# Reading a Nanobody Interface with a Glutaredoxin Family Protein

The target, a glutaredoxin family protein from Actinomycetes: MSTLLPASAARVQLLVKPGCHLCEDAAATVAQVCGARGEAWEAVDGAAHPDLLERFVDEVPVLFVDGVQRDFWRVDPARLGRLLDAPRP

The starting binder, a nanobody (VHH): QVQLQESGGGLVQPGGSLRLSCAASGFTFSDYDMRWYRQAPGEEREFVAFIDDDGDSTNYADSVKGRFTISRDNGKNTLYLQMNSLKPEDTAVYFCVAKYNGLDKSWGQGTQVTVSS

This is the structural model for those sequences.
Amino acid sequence: MSTLLPASAARVQLLVKPGCHLCEDAAATVAQVCGARGEAWEAVDGAAHPDLLERFVDEVPVLFVDGVQRDFWRVDPARLGRLLDAPRP
Amino acid sequence: QVQLQESGGGLVQPGGSLRLSCAASGFTFSDYDMRWYRQAPGEEREFVAFIDDDGDSTNYADSVKGRFTISRDNGKNTLYLQMNSLKPEDTAVYFCVAKYNGLDKSWGQGTQVTVSS
């Protein structure tokens, strides 16, 4: 689990890549939902992690909550909010 | 033994509907997100639809959005694809796949869908 993604204290990680149009909108949604809840989040730069880009080819941006892929391409703010309302595993 | 088995394919006229099923056995189905892919002759396999492990999140290729609906029944270890308003362009072999964090658990063998008048 933790060996897949960079180590992070943040519950929410968003895998992004250079030149990704959908990534800006996804990050804005994550920032809004996390900001409203005081939750930390981070972007995972796919340019620094080519094995992640290969594993998730054609699914970037990828949303992870607590180390598990929950969505890709676009982020549903209501769903992300519900996921964050659940306690950490 | 890990297995995914598709069914429900067939020949249908344009504008028609089909419902595909994918029966899972040999693993804990509810731990995995599920996807449908399709492959037409001479083409690369392409993404069709996604559903997460509890069925709360779905995603679709633009070409099928509004026409196809992915769903799952974790109590029956079965994945579904409801395909409405079918077009000749939807003709392909359809595969289900179970994944966790991008890693393939299993692929089905495929079921043929043919949309032709």

The target site comprises strand residues F64 and V68 to F72, helix residues R55, F56, R79 and R82, and loop residues L4, E59, G67, W73, R74 and D76. Numbering is sequential along each chain, not by an antibody scheme.

Structures and binding effects alike come from computing and evaluating model complexes, not from measurement. Each variant is made from the template, the best design so far. Changed residues always belong to the binder, and their contact partners to the target.

## 1. S57R/L103E

In CDR2, S57 hydrogen-bonds to target D71 and rests against R79, while L103 in CDR3 only grazes target R55. What does charging both positions do?

Prediction: The pair is predicted to be beneficial and becomes the template. R57 forms a salt bridge with target D71, and E103 with R55. These pairings probably outweigh placing R57 near the like-charged R79 and losing the bridge from binder D53 to target R70, though neither change is isolated.

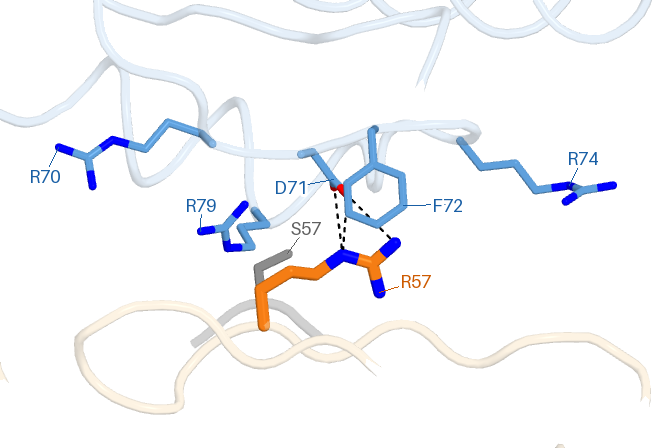
S57R near target D71 and R79, with the old side chain gray, the new one orange and target residues blue. In every panel, a dashed line is a polar contact in that particular model; the description keeps to bonds found in a majority of the models.

## 2. R35S/F50G/R57K/Y100F

R35 in CDR1 pairs with target E59, and R57 with D71. F50 in CDR2 lies against target F72, and Y100 in CDR3 against V68. How does this variant fare?

Prediction: It is predicted to be strongly deleterious, and no reliable complex emerges. Removing the R35 charge and the F50 ring seems likelier to blame than the conservative changes.

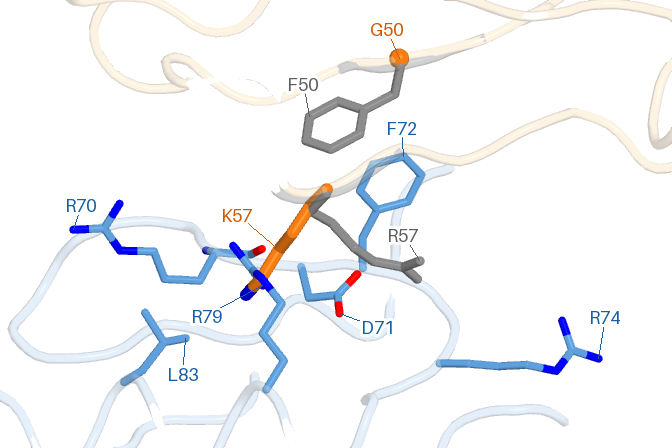
R57K/F50G overlaid on the template pose, near target D71 and F72.

## 3. R35Q/R57G/Y100E/N101F

R35 and R57 bridge to target E59 and D71, and Y100 covers V68. N101 touches target L4 and hydrogen-bonds to R55 and the G67 and Q69 backbone. What follows from replacing them?

Prediction: The set is predicted to be highly deleterious, leaving the binder's placement uncertain. Neutral residues cannot keep the salt bridges, and a phenylalanine ring cannot replace asparagine's hydrogen bonds, so several losses may combine.

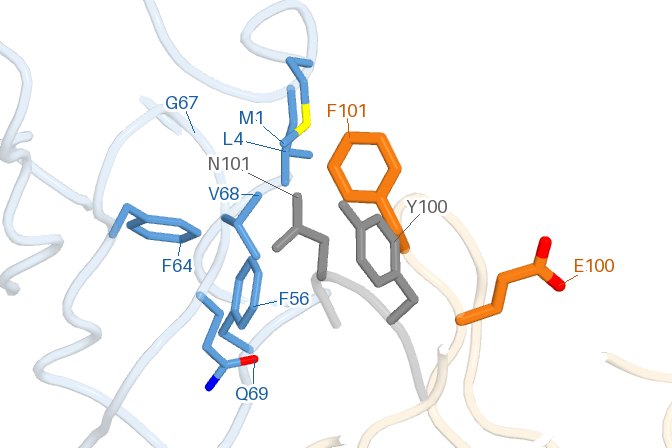
N101F/Y100E overlaid on the template pose, near target G67, V68 and Q69.

## 4. F50L/D52Q

Within CDR2, F50 contacts target F72 and D52 pairs with R79. What happens with leucine and glutamine here?

Prediction: The effect is predicted to be severely deleterious, with no dependable docking. The likely costs are an aromatic contact and a negative charge facing an arginine, in unknown shares.

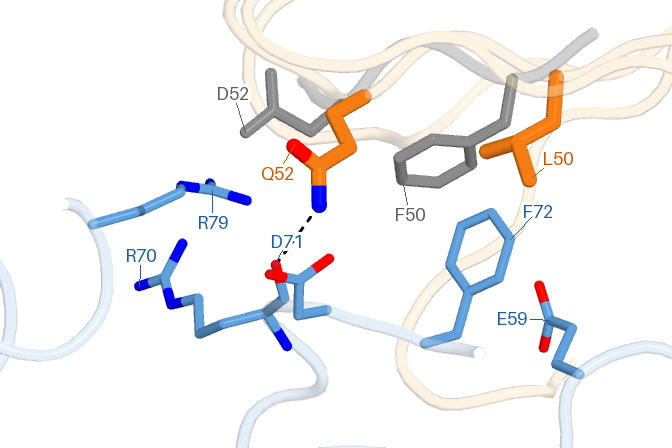
D52Q/F50L with target F72 and R79.

## 5. D53R/G102N

D53 only brushes target R70, and G102 makes slight contact with R55, F56 and Q69. What do larger side chains bring?

Prediction: Together they are predicted to be strongly deleterious. N102 gains contact with target F56 and a backbone hydrogen bond to R55, but the binder shifts: its N101 loses L4 and R55, and its E103 loses R55. Repulsion between R53 and target R70, or the loss of glycine's flexibility, may drive the move.

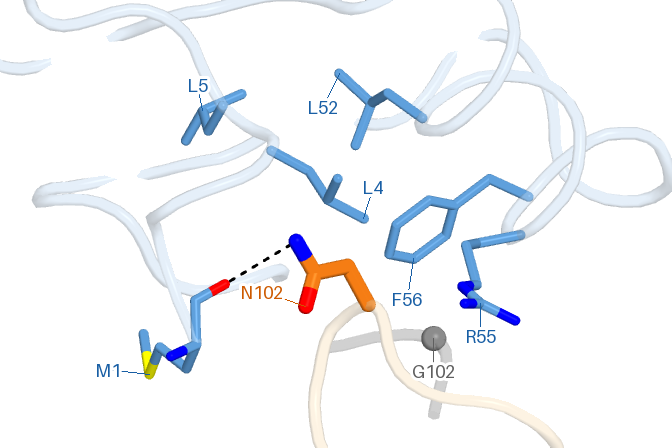
G102N with target R55 and F56.

## 6. F50W/D53E/R57K/Y100F

F50 meets target F72, D53 hardly reaches R70, R57 bridges to D71 beside R79, and Y100 covers V68. Each change keeps its chemical class. What is the net effect?

Prediction: This combination is predicted to be beneficial and is carried forward as the template. W50 spans target R70, D71 and F72, while binder E53 and D52 gain salt bridges to R70. K57 keeps the D71 bridge and hydrogen-bonds to the R74 backbone, and F100 still covers V68. A broader ring and a longer acid plausibly fit CDR2 more closely to the target strand, although the credit belongs to the set.

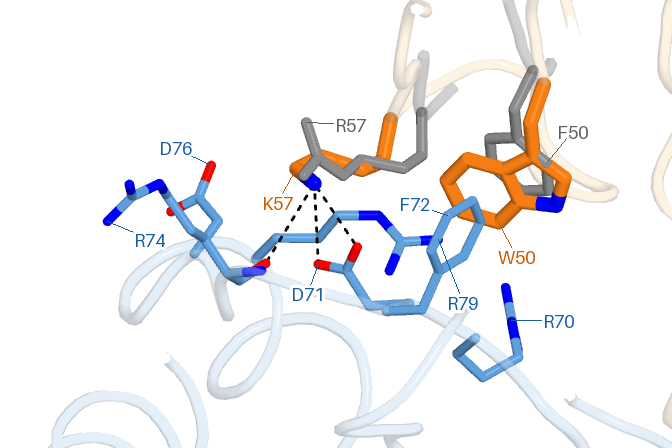
R57K/F50W with target R70, D71, F72 and R74.

## 7. W50F/K57R

W50 lies across target R70 to F72, and K57 engages D71, R79 and the R74 backbone. What does restoring their predecessors do?

Prediction: The reversal is predicted to be strongly deleterious. R57 keeps the lysine's contacts, but F50 reaches only F72, and binder D52 and D54 lose their bridges to target R70. This suggests that tryptophan helps seat the acidic loop, though arginine may share the blame.

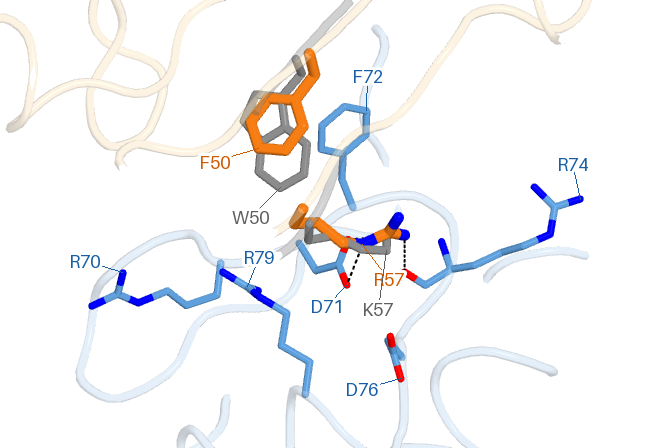
K57R/W50F with target R70, D71 and F72.

## 8. R35Y/D52S/N101K/G102A

R35 engages target E59 and Q69, and D52 bridges to R70 and R79. N101 bonds to the G67 and Q69 backbone, while G102 skims F56. How does the interface respond?

Prediction: The variant is predicted to be highly deleterious, and the binder moves. A102 gains hydrophobic contacts with target L5, F56 and F64, and binder D33 picks up R70 and R79. These gains apparently cannot repay the lost salt bridges of binder positions 35, 52 and 53 and the hydrogen bonds of N101.

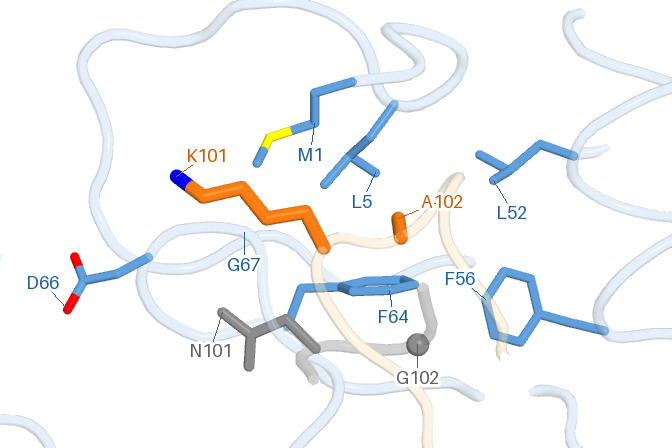
N101K/G102A near target F56 and G67, with the old binder overlaid on the new pose.

## 9. E53K/N59T/G102F/E103D

E53 pairs with target R70, and E103 with R55. N59 touches target F72 and W73 and bonds to the F72 backbone, while G102 grazes F56. What do these changes do?

Prediction: They are predicted to be severely deleterious, yielding no trustworthy arrangement. Lysine may repel target R70, and a bulky ring replacing glycine may crowd CDR3.

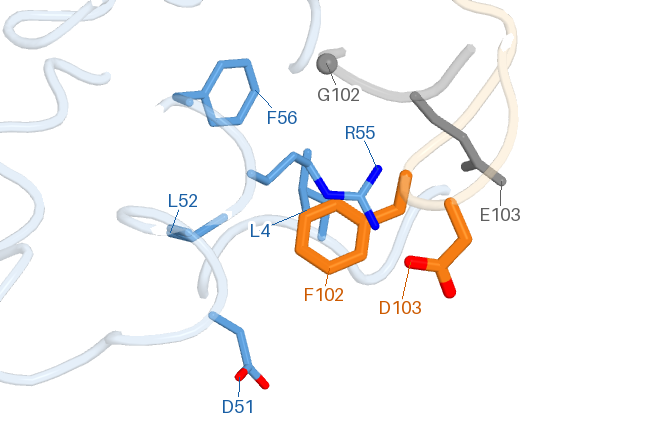
G102F/E103D overlaid on the template pose, near target R55 and F56.

## 10. W50L/E53D/N59Q/F100I

W50 spans target R70 to F72, E53 pairs with R70, N59 bonds to the F72 backbone, and F100 covers V68. What happens when shapes change but charges stay?

Prediction: The result is predicted to be strongly deleterious, without a well-defined complex. Aliphatic side chains may replace flat rings poorly, and altered lengths may misalign the polar contacts.

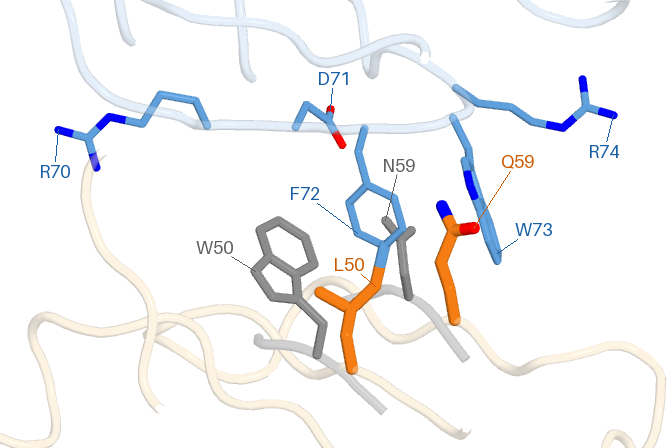
N59Q/W50L with target F72 and W73.

## 11. D33E/N101L

D33 in CDR1 scarcely contacts target Q69, whereas N101 hydrogen-bonds to the G67 and Q69 backbone. How do a longer acid and a leucine fare?

Prediction: This pair is predicted to be highly deleterious, and the binder finds no convincing position. Leucine resembles asparagine in size but lacks its amide, making lost hydrogen bonds the likelier cause, though D33E may contribute.

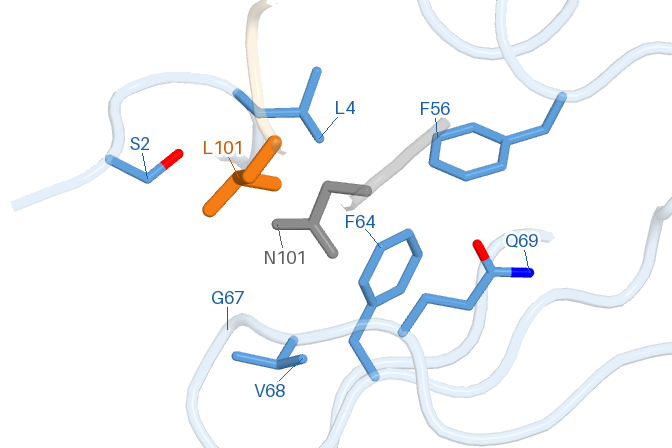
N101L overlaid on the template pose, near target G67 and Q69.

## 12. D52Y/N101D

D52 bridges to target R70 and R79, and N101 bonds to the target backbone. What if the first gives up a charge and the second gains one?

Prediction: The exchange is predicted to be strongly deleterious, with the geometry unresolved. Tyrosine cannot form the salt bridges, and aspartate lacks asparagine's side-chain hydrogen-bond donor, so both loops may suffer.

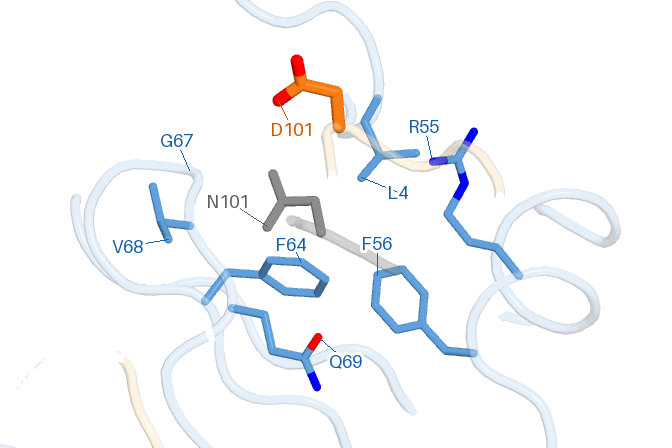
N101D overlaid on the template pose, near target R55, G67 and Q69.

## 13. R35G/W50F/D52S/F100V

R35 pairs with target E59, W50 spans R70 to F72, D52 engages R70 and R79, and F100 covers V68. What does shrinking them all do?

Prediction: It is predicted to be severely deleterious. The binder docks differently, with F50 against target L22, W73 and R74, and neither G35 nor V100 in lasting contact. Probably too few anchors remain to hold the earlier orientation.

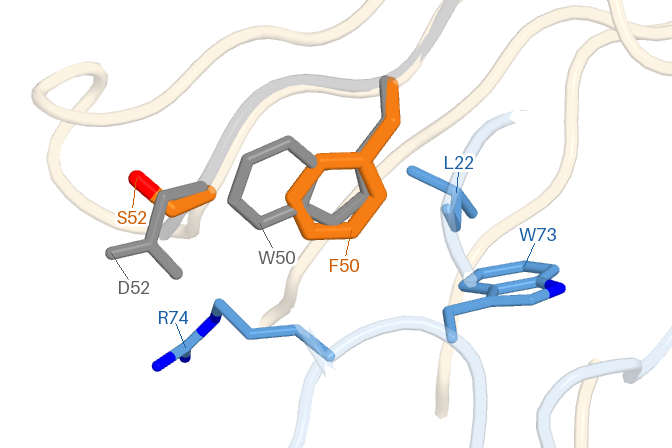
W50F/D52S near target L22, W73 and R74, with the old binder overlaid on the new pose.

## 14. R35I/D52Y

R35 forms a salt bridge with target E59, as D52 does with R70 and R79. How do uncharged replacements compare?

Prediction: They are predicted to be strongly deleterious, and no credible binding mode appears. Both changes remove the partner of a charged target residue, which likely explains the result.

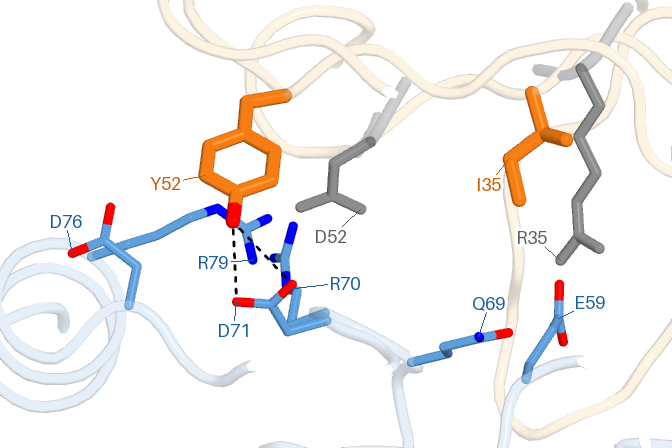
D52Y/R35I with target E59, R70 and R79.

## 15. D54E/D56E/N59Y/N101R

D54 bridges to target R70 and R79, and D56 brushes R79 and R82. N59 and N101 bond to the target backbone. What does enlarging each side chain do?

Prediction: The enlargement is predicted to be highly deleterious, leaving no reliable contacts to inspect. Since the acids keep their charge, losing the compact asparagines is a plausible cause, although E54 may also fit poorly.

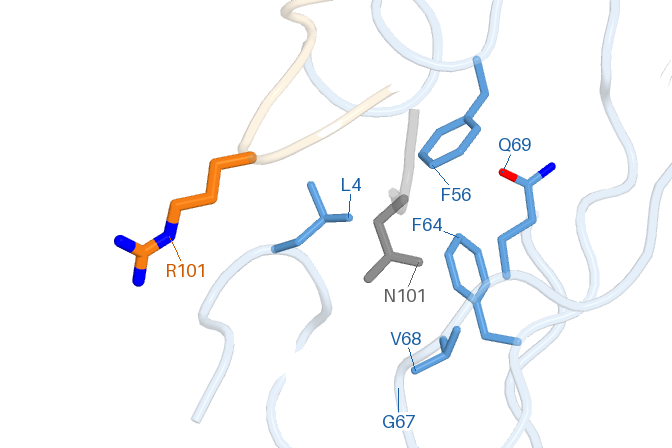
N101R overlaid on the template pose, near target L4, G67 and Q69.

## 16. W50F/K57D/N59Y/F100L

W50 and N59 both contact target F72, K57 pairs with D71, and F100 rests on V68. What is expected here?

Prediction: This set is predicted to be strongly deleterious, and its docking is uncertain. D57 would face the like-charged target D71, probably compounding the loss of tryptophan's breadth and asparagine's hydrogen bond.

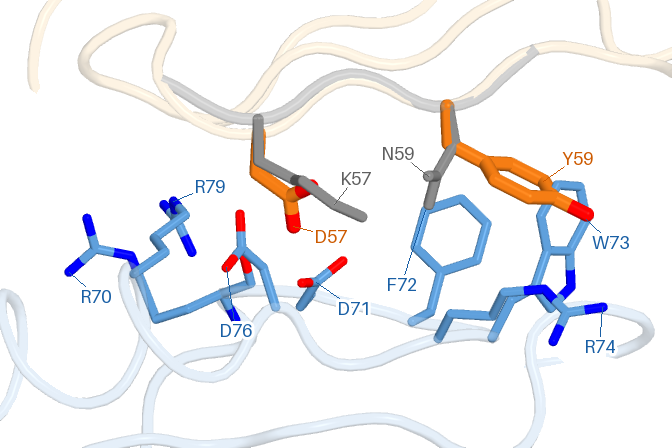
N59Y/K57D overlaid on the template pose, near target D71, F72 and W73.

## 17. E53D/D54E/K57R/F100Y

E53 bridges to target R70, and D54 to R70 and R79. K57 engages target D71 and the R74 backbone, and F100 covers V68. How do close relatives perform?

Prediction: The variant is predicted to be deleterious. D53, R57 and Y100 keep their main partners, but E54 makes no stable contact, the R74 hydrogen bond disappears, and binder W50 loses target R70 and D71. Side-chain length and shape seem to matter even when charge is preserved.

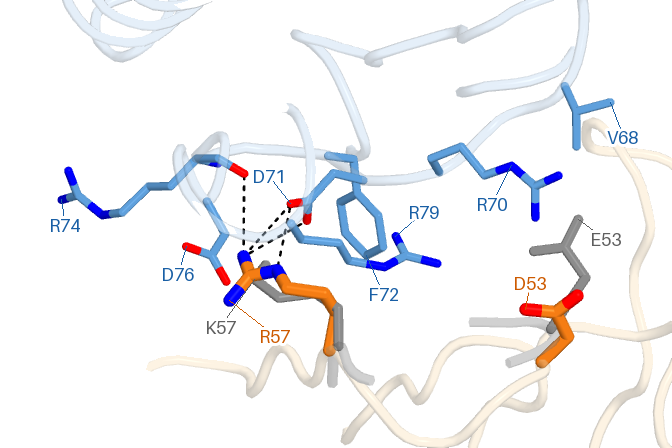
K57R/E53D with target R70, D71 and R74.

## 18. R35N/G102D

R35 engages target E59 and Q69, while G102 sits lightly against R55, F56 and Q69. What do an amide and an acid do here?

Prediction: Jointly they are predicted to be severely deleterious, giving no settled complex. Asparagine cannot keep the E59 salt bridge, and aspartate may strain a loop suited to glycine.

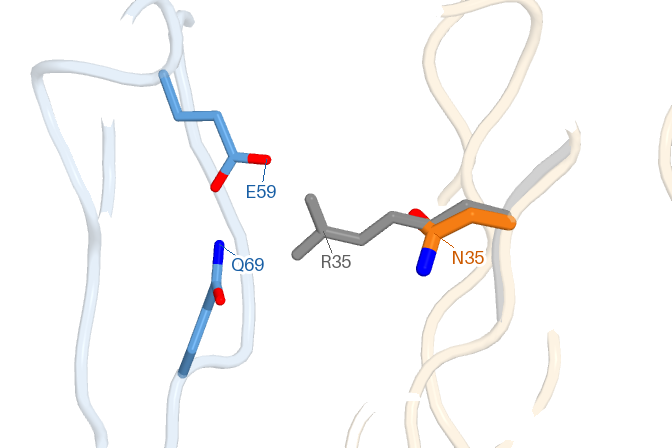
R35N overlaid on the template pose, near target E59 and Q69.

## 19. W50F/E53D/K57R/F100K

W50 spans target R70 to F72, E53 and K57 pair with R70 and D71, and F100 covers V68. How does this combination compare?

Prediction: It is predicted to be strongly deleterious. D53 and R57 keep their salt bridges, but F50 touches only F72, K100 has no consistent partner, and binder D52 loses target R70. Reduced aromatic coverage of the strand is a likely reason.

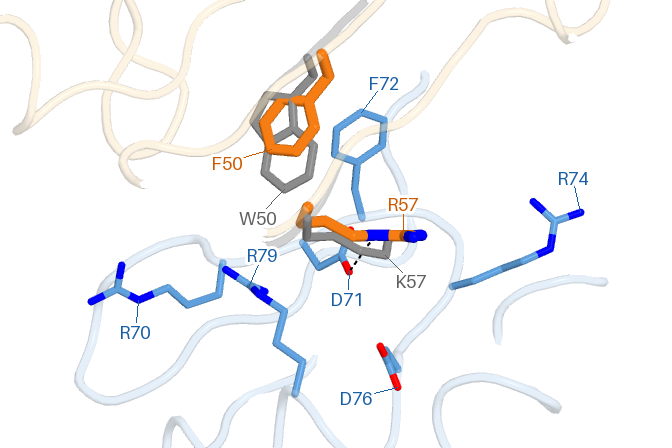
K57R/W50F with target D71, F72 and R79.

## What the target wants

The best design is variant 6, which carries F50W/D53E/S57K/Y100F/L103E relative to the start and is predicted to be a large improvement on it.

Its sequence: QVQLQESGGGLVQPGGSLRLSCAASGFTFSDYDMRWYRQAPGEEREFVAWIDEDGDKTNYADSVKGRFTISRDNGKNTLYLQMNSLKPEDTAVYFCVAKFNGEDKSWGQGTQVTVSS

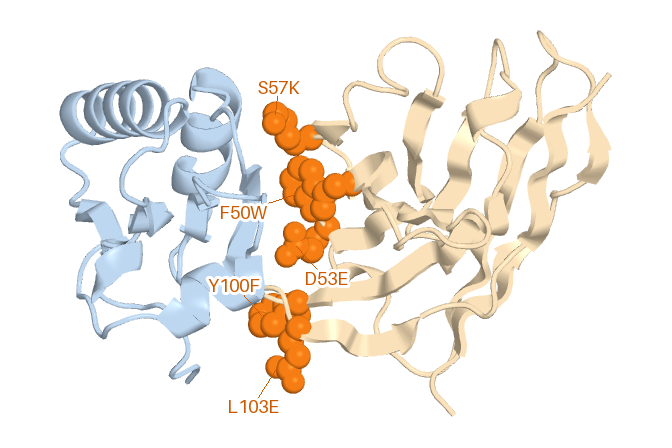
The final complex, with the target pale blue, the binder pale orange and side chains that differ from the start as orange spheres.

The predictions favor aromatic cover along the target strand and the adjoining loop: binder W50 across R70 to F72, F100 on V68, and framework F47 on W73. Around these they favor matched charges. Binder D52, E53 and D54 face the basic patch of target R70 and R79, while binder K57 pairs with D71, R35 with E59, and E103 with R55. Compact asparagines at binder positions 59 and 101 supply hydrogen bonds to the target backbone, and no tested replacement for G102 belongs to an improved variant.

Because changes always come in groups, these individual preferences remain inferences. The models argue against shrinking the aromatic rings, neutralizing or reversing the paired charges, and replacing the asparagines. Even swaps within a chemical class deserve caution, since this site appears to need a particular reach as well as a matching charge.